Nanobody variants against a COX assembly mitochondrial protein

A phenylalanine that meets framework, CDR2 and CDR3 side chains at once marks the binding site on this COX assembly mitochondrial protein from Protostomia. Three more phenylalanines and several arginines share the mostly helical surface. All structures are computed, and each outcome rests on a prediction of interface quality rather than a measured affinity.

Target sequence: MTESANTSKYADTTKGPLGLGDPNDTSLRKVELNVKIPQKMRDKARTEKCVELVKAFEECVRNNKFLFFMNCRAENKLMQECQGKWWNDEEFRKECTKEYLEERAEYRRTGITVIPNKLHR

Starting nanobody: QVQLVESGGGMVQPGGSLRLSCAASGFTFSDYDMSWVRRAPGKGPEWVSYINPAFWIRIYADSVKGRFTISRDNAKNTLYLQMNSLKPEDTALYYCARDDFDSEEPSMYWGQGTQVTVSS

Computed backbone of the complex, before any changes:
Amino acid sequence: MTESANTSKYADTTKGPLGLGDPNDTSLRKVELNVKIPQKMRDKARTEKCVELVKAFEECVRNNKFLFFMNCRAENKLMQECQGKWWNDEEFRKECTKEYLEERAEYRRTGITVIPNKLHR
Amino acid sequence: QVQLVESGGGMVQPGGSLRLSCAASGFTFSDYDMSWVRRAPGKGPEWVSYINPAFWIRIYADSVKGRFTISRDNAKNTLYLQMNSLKPEDTALYYCARDDFDSEEPSMYWGQGTQVTVSS
Repeated sequence: MTESANTSKYADTTKGPLGLGDPNDTSLRKVELNVKIPQKMRDKARTEKCVELVKAFEECVRNNKFLFFMNCRAENKLMQECQGKWWNDEEFRKECTKEYLEERAEYRRTGITVIPNKLHR
Repeated sequence: QVQLVESGGGMVQPGGSLRLSCAASGFTFSDYDMSWVRRAPGKGPEWVSYINPAFWIRIYADSVKGRFTISRDNAKNTLYLQMNSLKPEDTALYYCARDDFDSEEPSMYWGQGTQVTVSS
């Protein structure tokens, strides 16, 4: 059994403590790059970076009801511009990637996936 | 030639559930904010719910919050409304609407509607 305990079964031989992957591996799969991290960026931009603008748009829609598409254009534009800003922010992407990797490492150590309450909305 | 076709309406008893669907064609569905609007007998149109293209903002009228859930499947060009705990007050013709914030003249494109009737 000398097959390197430090590599996965494909590109390395270490599968981690529960066979769920190496908790210390920082490589990213295509689905993680193209789906999971982008979803985290959108969720964090909405709940942490653009909170006031999102709330302003939501309130405008509720106050204007049927006519919101005419009366809330400015609020919609400001909200979309804020999300676009953070979507293109490289440091924000690195932050979200780091958080994703920490959550993945915890999953690989424990087998437990924790979904923050704000992601359930 | 924007087309929005609603389906899934019907008759249910109070407390029942229905799932409405809206098939969209003639435009890039994934680029547009979408809404559900309803018209009860003898009343004007009432906005029900809104969802933006990225699936991260969903907004509900107070009268339906907690009972209705809007969703979309951009791969299937389909908008959905899950309606639970239905009440007689929910009886209406339900329209799928495309919200057009960015045109020179803001507008809302409507489908033909699907009838929901809640009665004992």

Numbering runs sequentially along each chain, without an antibody scheme, and mutations are always in the binder. The central phenylalanine is target F68, accompanied by F57, F66 and F69. Binder framework residues V37, P45, W47 and W110 gather around target F66, which lies in a loop.

Round 1 introduces W56->D/F101->M, whose predicted affinity exceeds that of the starting design. In CDR2, the tryptophan touches target Q83 and has a backbone hydrogen bond to R46, whereas the aspartate forms a salt bridge with R46. In CDR3, methionine keeps the contacts with target F57, F68, F69 and N76 and the backbone hydrogen bond to R73, but stops packing against R73. Charge pairing and a flexible hydrophobic chain may both help. This variant becomes the working design.

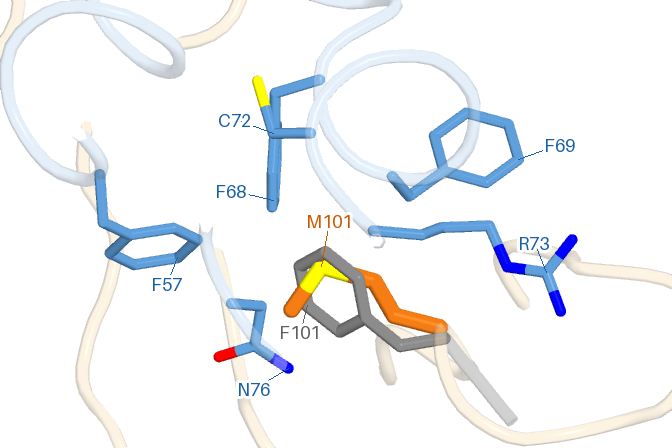
F101->M among target F57, F68, F69, R73 and N76, with the old side chain gray, the new one orange and target residues blue. The close-ups each come from a single predicted structure, whose polar contacts are dashed; the discussion ignores those that don't recur across predictions.

In round 2, predicted affinity for the M101->L variant stays about the same. Leucine gives up target F57 but packs against R73, apparently an even exchange between similarly sized nonpolar residues. The working design keeps methionine.

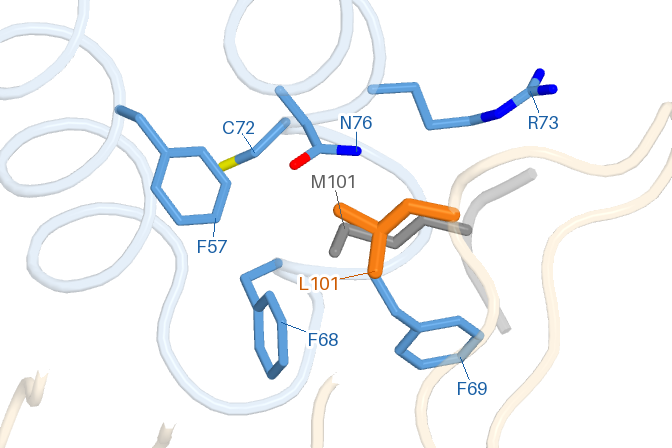
M101->L with target F57, F68, F69, R73 and N76.

Round 3, Y50->F/S107->Y, leaves the modelled interaction essentially unchanged. The CDR2 ring at 50 rests on target F57 and F68 with or without its hydroxyl, which therefore seems dispensable. Either residue at CDR3 position 107 only grazes target F69. Neither mutation is kept.

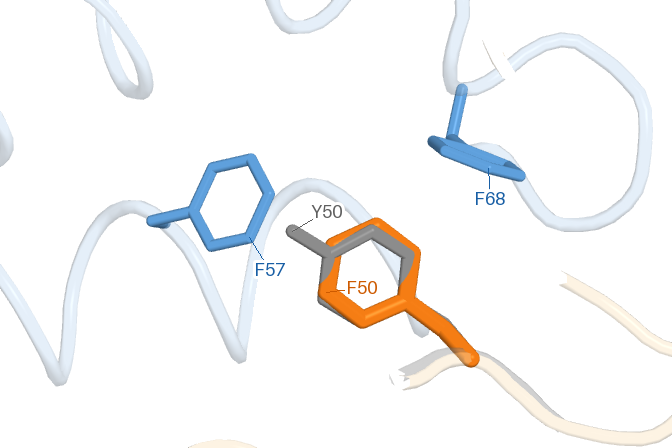
Y50->F beside target F57 and F68.

In round 4, the binder bearing P106->I/M108->F is predicted to perform far below the working design. In CDR3, position 106 loses target R73 and position 108 loses target F68. A new backbone hydrogen bond between binder D100 and target R73 does not compensate, and the result suggests that hydrophobicity without the matching shape is insufficient here.

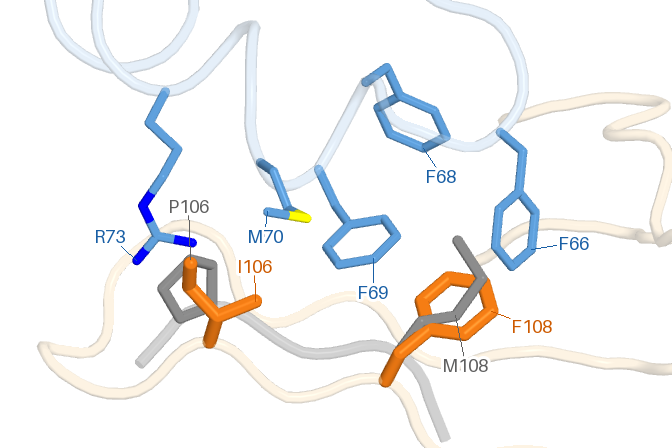
P106->I/M108->F with target F66, F68, F69, M70 and R73.

The computed affinity conferred by P106->W/M108->T in round 5 trails that of the working design by a wide margin. Tryptophan holds target F69 and M70 but loses R73, although binder D100 again gains its hydrogen bond. Where methionine spans target F66, F68 and F69, threonine only skims F69, probably being too short and polar for this patch.

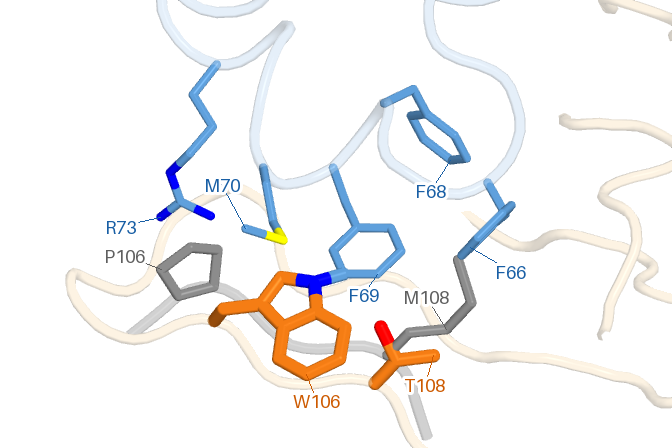
P106->W/M108->T with target F66, F68, F69, M70 and R73.

In round 6, predicted affinity for I59->R/D99->G falls sharply. Binder I59, in CDR2, normally lies along target F57, E58, V61 and R62, and binder D99, in CDR3, touches target F68. The variant cannot be placed reliably, so charge repulsion from target R62 and a loosened CDR3 are only conjectures.

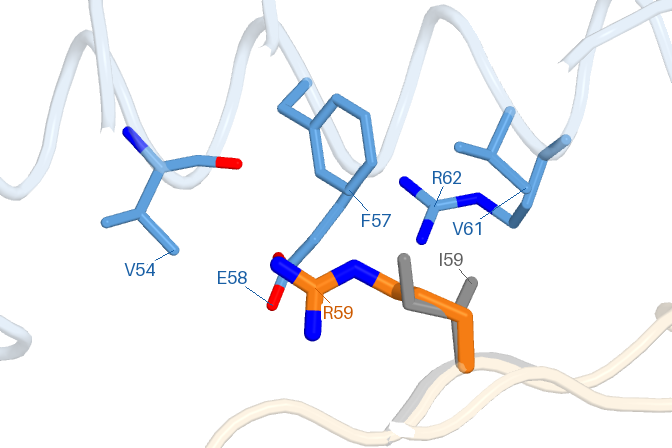
I59->R, overlaid on the working design's pose, near target F57, E58, V61 and R62.

Round 7, Y50->M/F55->Y, weakens the predicted interaction. Methionine still reaches target F57 and F68, and CDR2 position 55 loses only a marginal contact with target H120. The contacts do not explain the decline, though a flat ring at 50 may fit the two phenylalanines better.

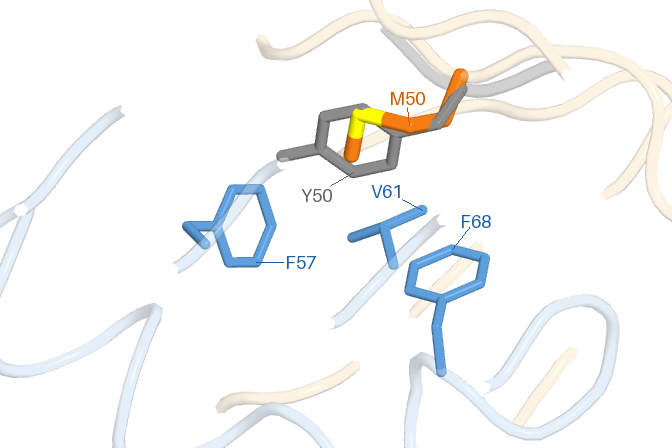
Y50->M with target F57, V61 and F68.

The binder bearing S107->W/M108->V in round 8 underperforms the working design in the prediction. Tryptophan, like serine, scarcely reaches target F69, while valine retains F69 but loses F66 and F68. The shorter reach at 108 is the likelier cause, although it is not tested alone.

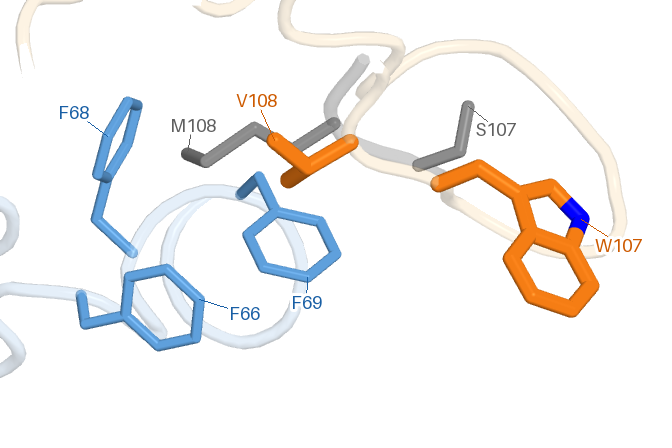
S107->W/M108->V with target F66, F68 and F69.

In round 9, the affinity expected from Y50->A/I59->L lies far below that of the working design. No dependable binding arrangement emerges, so the new contacts are unknown. Both original residues touch target F57, and removing a ring while rebranching its neighbour plausibly undermines that shared packing.

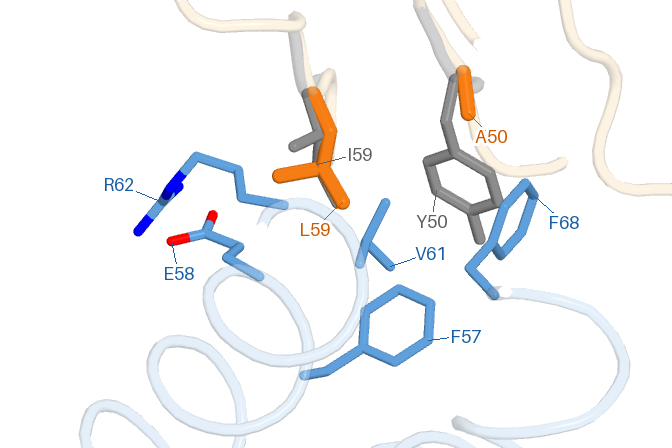
Y50->A/I59->L, overlaid on the working design's pose, with target F57, E58, V61, R62 and F68.

Predicted affinity for round 10, F55->G/M101->F, holds roughly steady. Glycine drops the faint contact with target H120, while phenylalanine keeps methionine's partners and adds packing against target R73. The mutations could be neutral or could offset each other, and the pair is not carried forward.

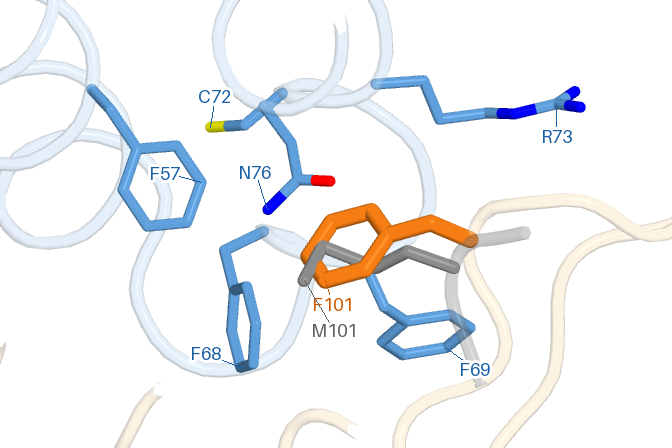
M101->F among target F57, F68, F69, R73 and N76.

Round 11, Y50->V/F55->Y, greatly weakens the modelled interaction. Valine touches target F68 but no longer F57, and the tyrosine at 55 now meets target Q83. This variant differs from that of round 7 only at position 50, so the larger loss suggests that the side chain there needs to span both target rings.

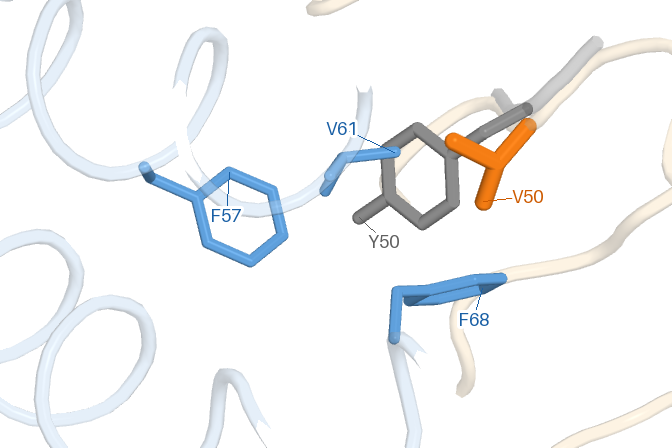
Y50->V with target F57, V61 and F68.

In round 12, the binder carrying I57->M/P106->T is computed to fall far short of the working design. Methionine in CDR2 keeps target M79 and adds F57, but threonine only brushes the target F69, M70 and R73 surface that proline covers. The salt bridge from binder D56 to target R46 also disappears. Either loss could contribute.

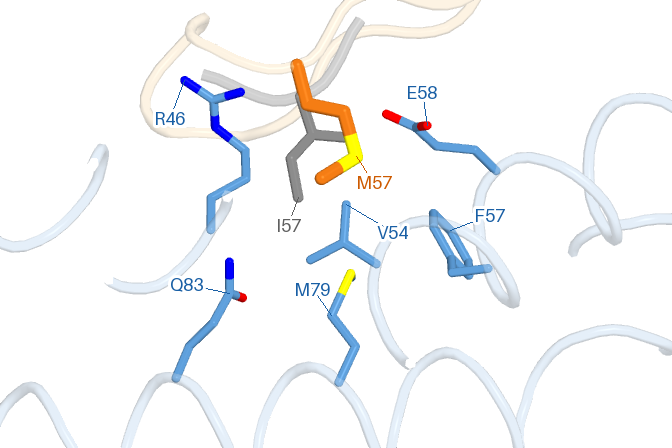
I57->M with target R46, V54, F57 and M79.

The predicted affinity conferred by F55->G alone, in round 13, exceeds that of the working design. Phenylalanine hardly touches target H120 and glycine has no stable partner, but binder M101 gains packing against target R73. The benefit may be indirect, with glycine letting CDR2 settle more easily. Comparison with round 10 also favors methionine over phenylalanine at 101 in this background. The mutation joins the working design.

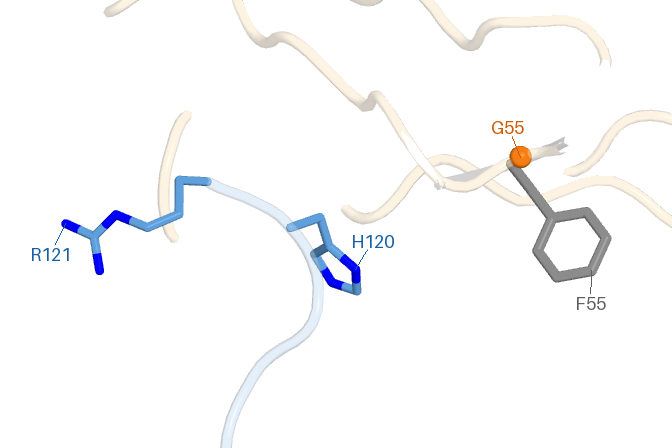
F55->G near target H120 and R121.

In round 14, predicted affinity for I57->W goes down. Isoleucine contacts target R46 and M79, and tryptophan adds V54, F57 and E58, with a hydrogen bond to E58. Elsewhere, binder D56 shifts its packing from target R46 to R42, binder D102 gains a hydrogen bond to target N76, and binder I59 loses target V61. The bulky ring may win its contacts by displacing well-seated neighbours.

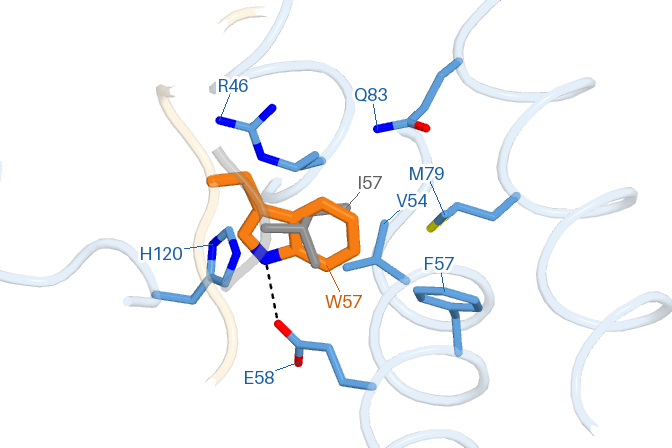
I57->W with target R46, V54, F57, E58 and M79.

Round 15, M101->W, severely weakens the computed interaction. Tryptophan retains all of methionine's packing partners and adds target C72, but the backbone hydrogen bond to target R73 is lost. Methionine, leucine and phenylalanine all preserve that bond, so the indole is probably large enough to push the backbone out of place.

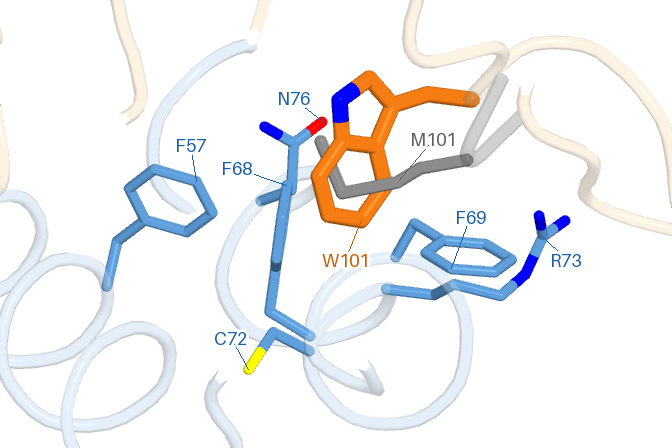
M101->W among target F57, F68, F69, C72, R73 and N76.

The binder bearing D102->W in round 16 is predicted to fare much worse than the working design. This CDR3 aspartate only lightly touches target R73, N76 and Q80, yet the variant has no trustworthy placement. A small acidic residue may suit this polar edge or support the loop's shape.

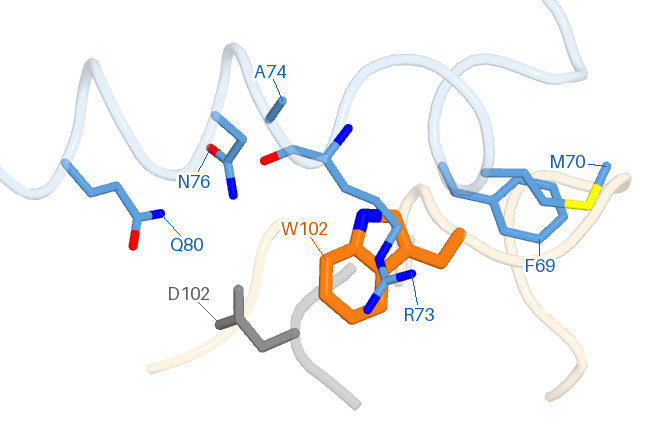
D102->W, overlaid on the working design's pose, near target R73, N76 and Q80.

In round 17, the modelled affinity of R58->N/P106->Q lags far behind that of the working design. CDR2 position 58 loses a glancing contact with target R121, and glutamine at 106 keeps target M70 and R73 but loses F69. Every replacement of this proline leaves its three-way contact incomplete, suggesting that the rigid ring both fits the surface and shapes CDR3.

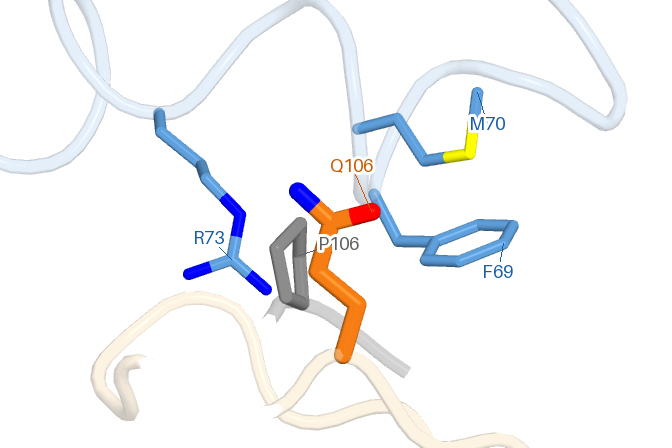
P106->Q with target F69, M70 and R73.

In round 18, predicted affinity for A54->E/D99->S goes up. Alanine in CDR2 scarcely reaches target R42, whereas glutamate lies against it and forms a salt bridge. Serine preserves the contact with target F68 while removing a charge beside that nonpolar ring. Either mutation could account for the gain, and both are kept.

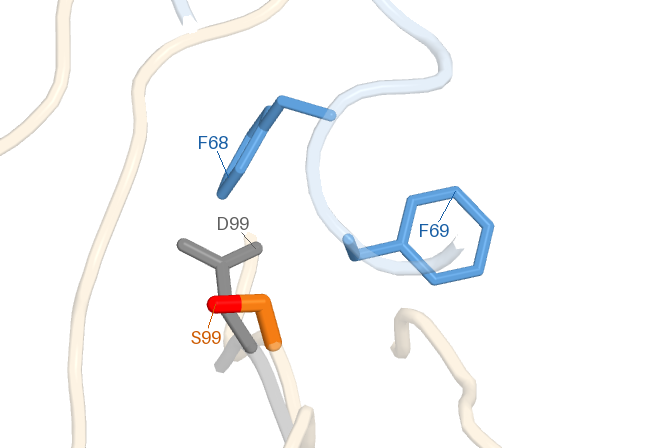
D99->S beside target F68 and F69.

The best design overall carries A54->E/F55->G/W56->D/D99->S/F101->M. It is predicted to bind far better than the starting nanobody, with a confidently modelled interface.

Its sequence is: QVQLVESGGGMVQPGGSLRLSCAASGFTFSDYDMSWVRRAPGKGPEWVSYINPEGDIRIYADSVKGRFTISRDNAKNTLYLQMNSLKPEDTALYYCARSDMDSEEPSMYWGQGTQVTVSS

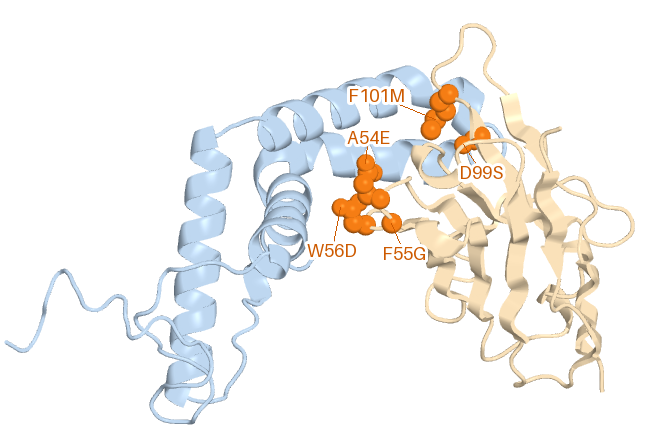
The whole final complex, with the target pale blue, the binder pale orange and side chains that differ from the start as orange spheres.

The predictions favor a binder that covers target F57, F66, F68 and F69 with closely fitted nonpolar side chains. On the binder, that means an aromatic ring at 50, isoleucines at 57 and 59, proline at 106 and methionine at 108, though much of this evidence comes from paired mutations. Position 101 suits methionine or leucine, with its backbone hydrogen bond to target R73 intact. The framework cluster around target F66 is never varied.

At the edge of this core, the favored design has acidic residues at binder 54 and 56, a glycine between them, and serine at 99. In the final model both acids form salt bridges with target R42, while binder D56 has a backbone hydrogen bond to target R46 and sits near the like-charged target D43. The predictions argue against tryptophan at binder 57, 101 or 102, short side chains at 50 or 108, and replacing the proline at 106. Added contacts appear to be of little use when they disturb those already in place.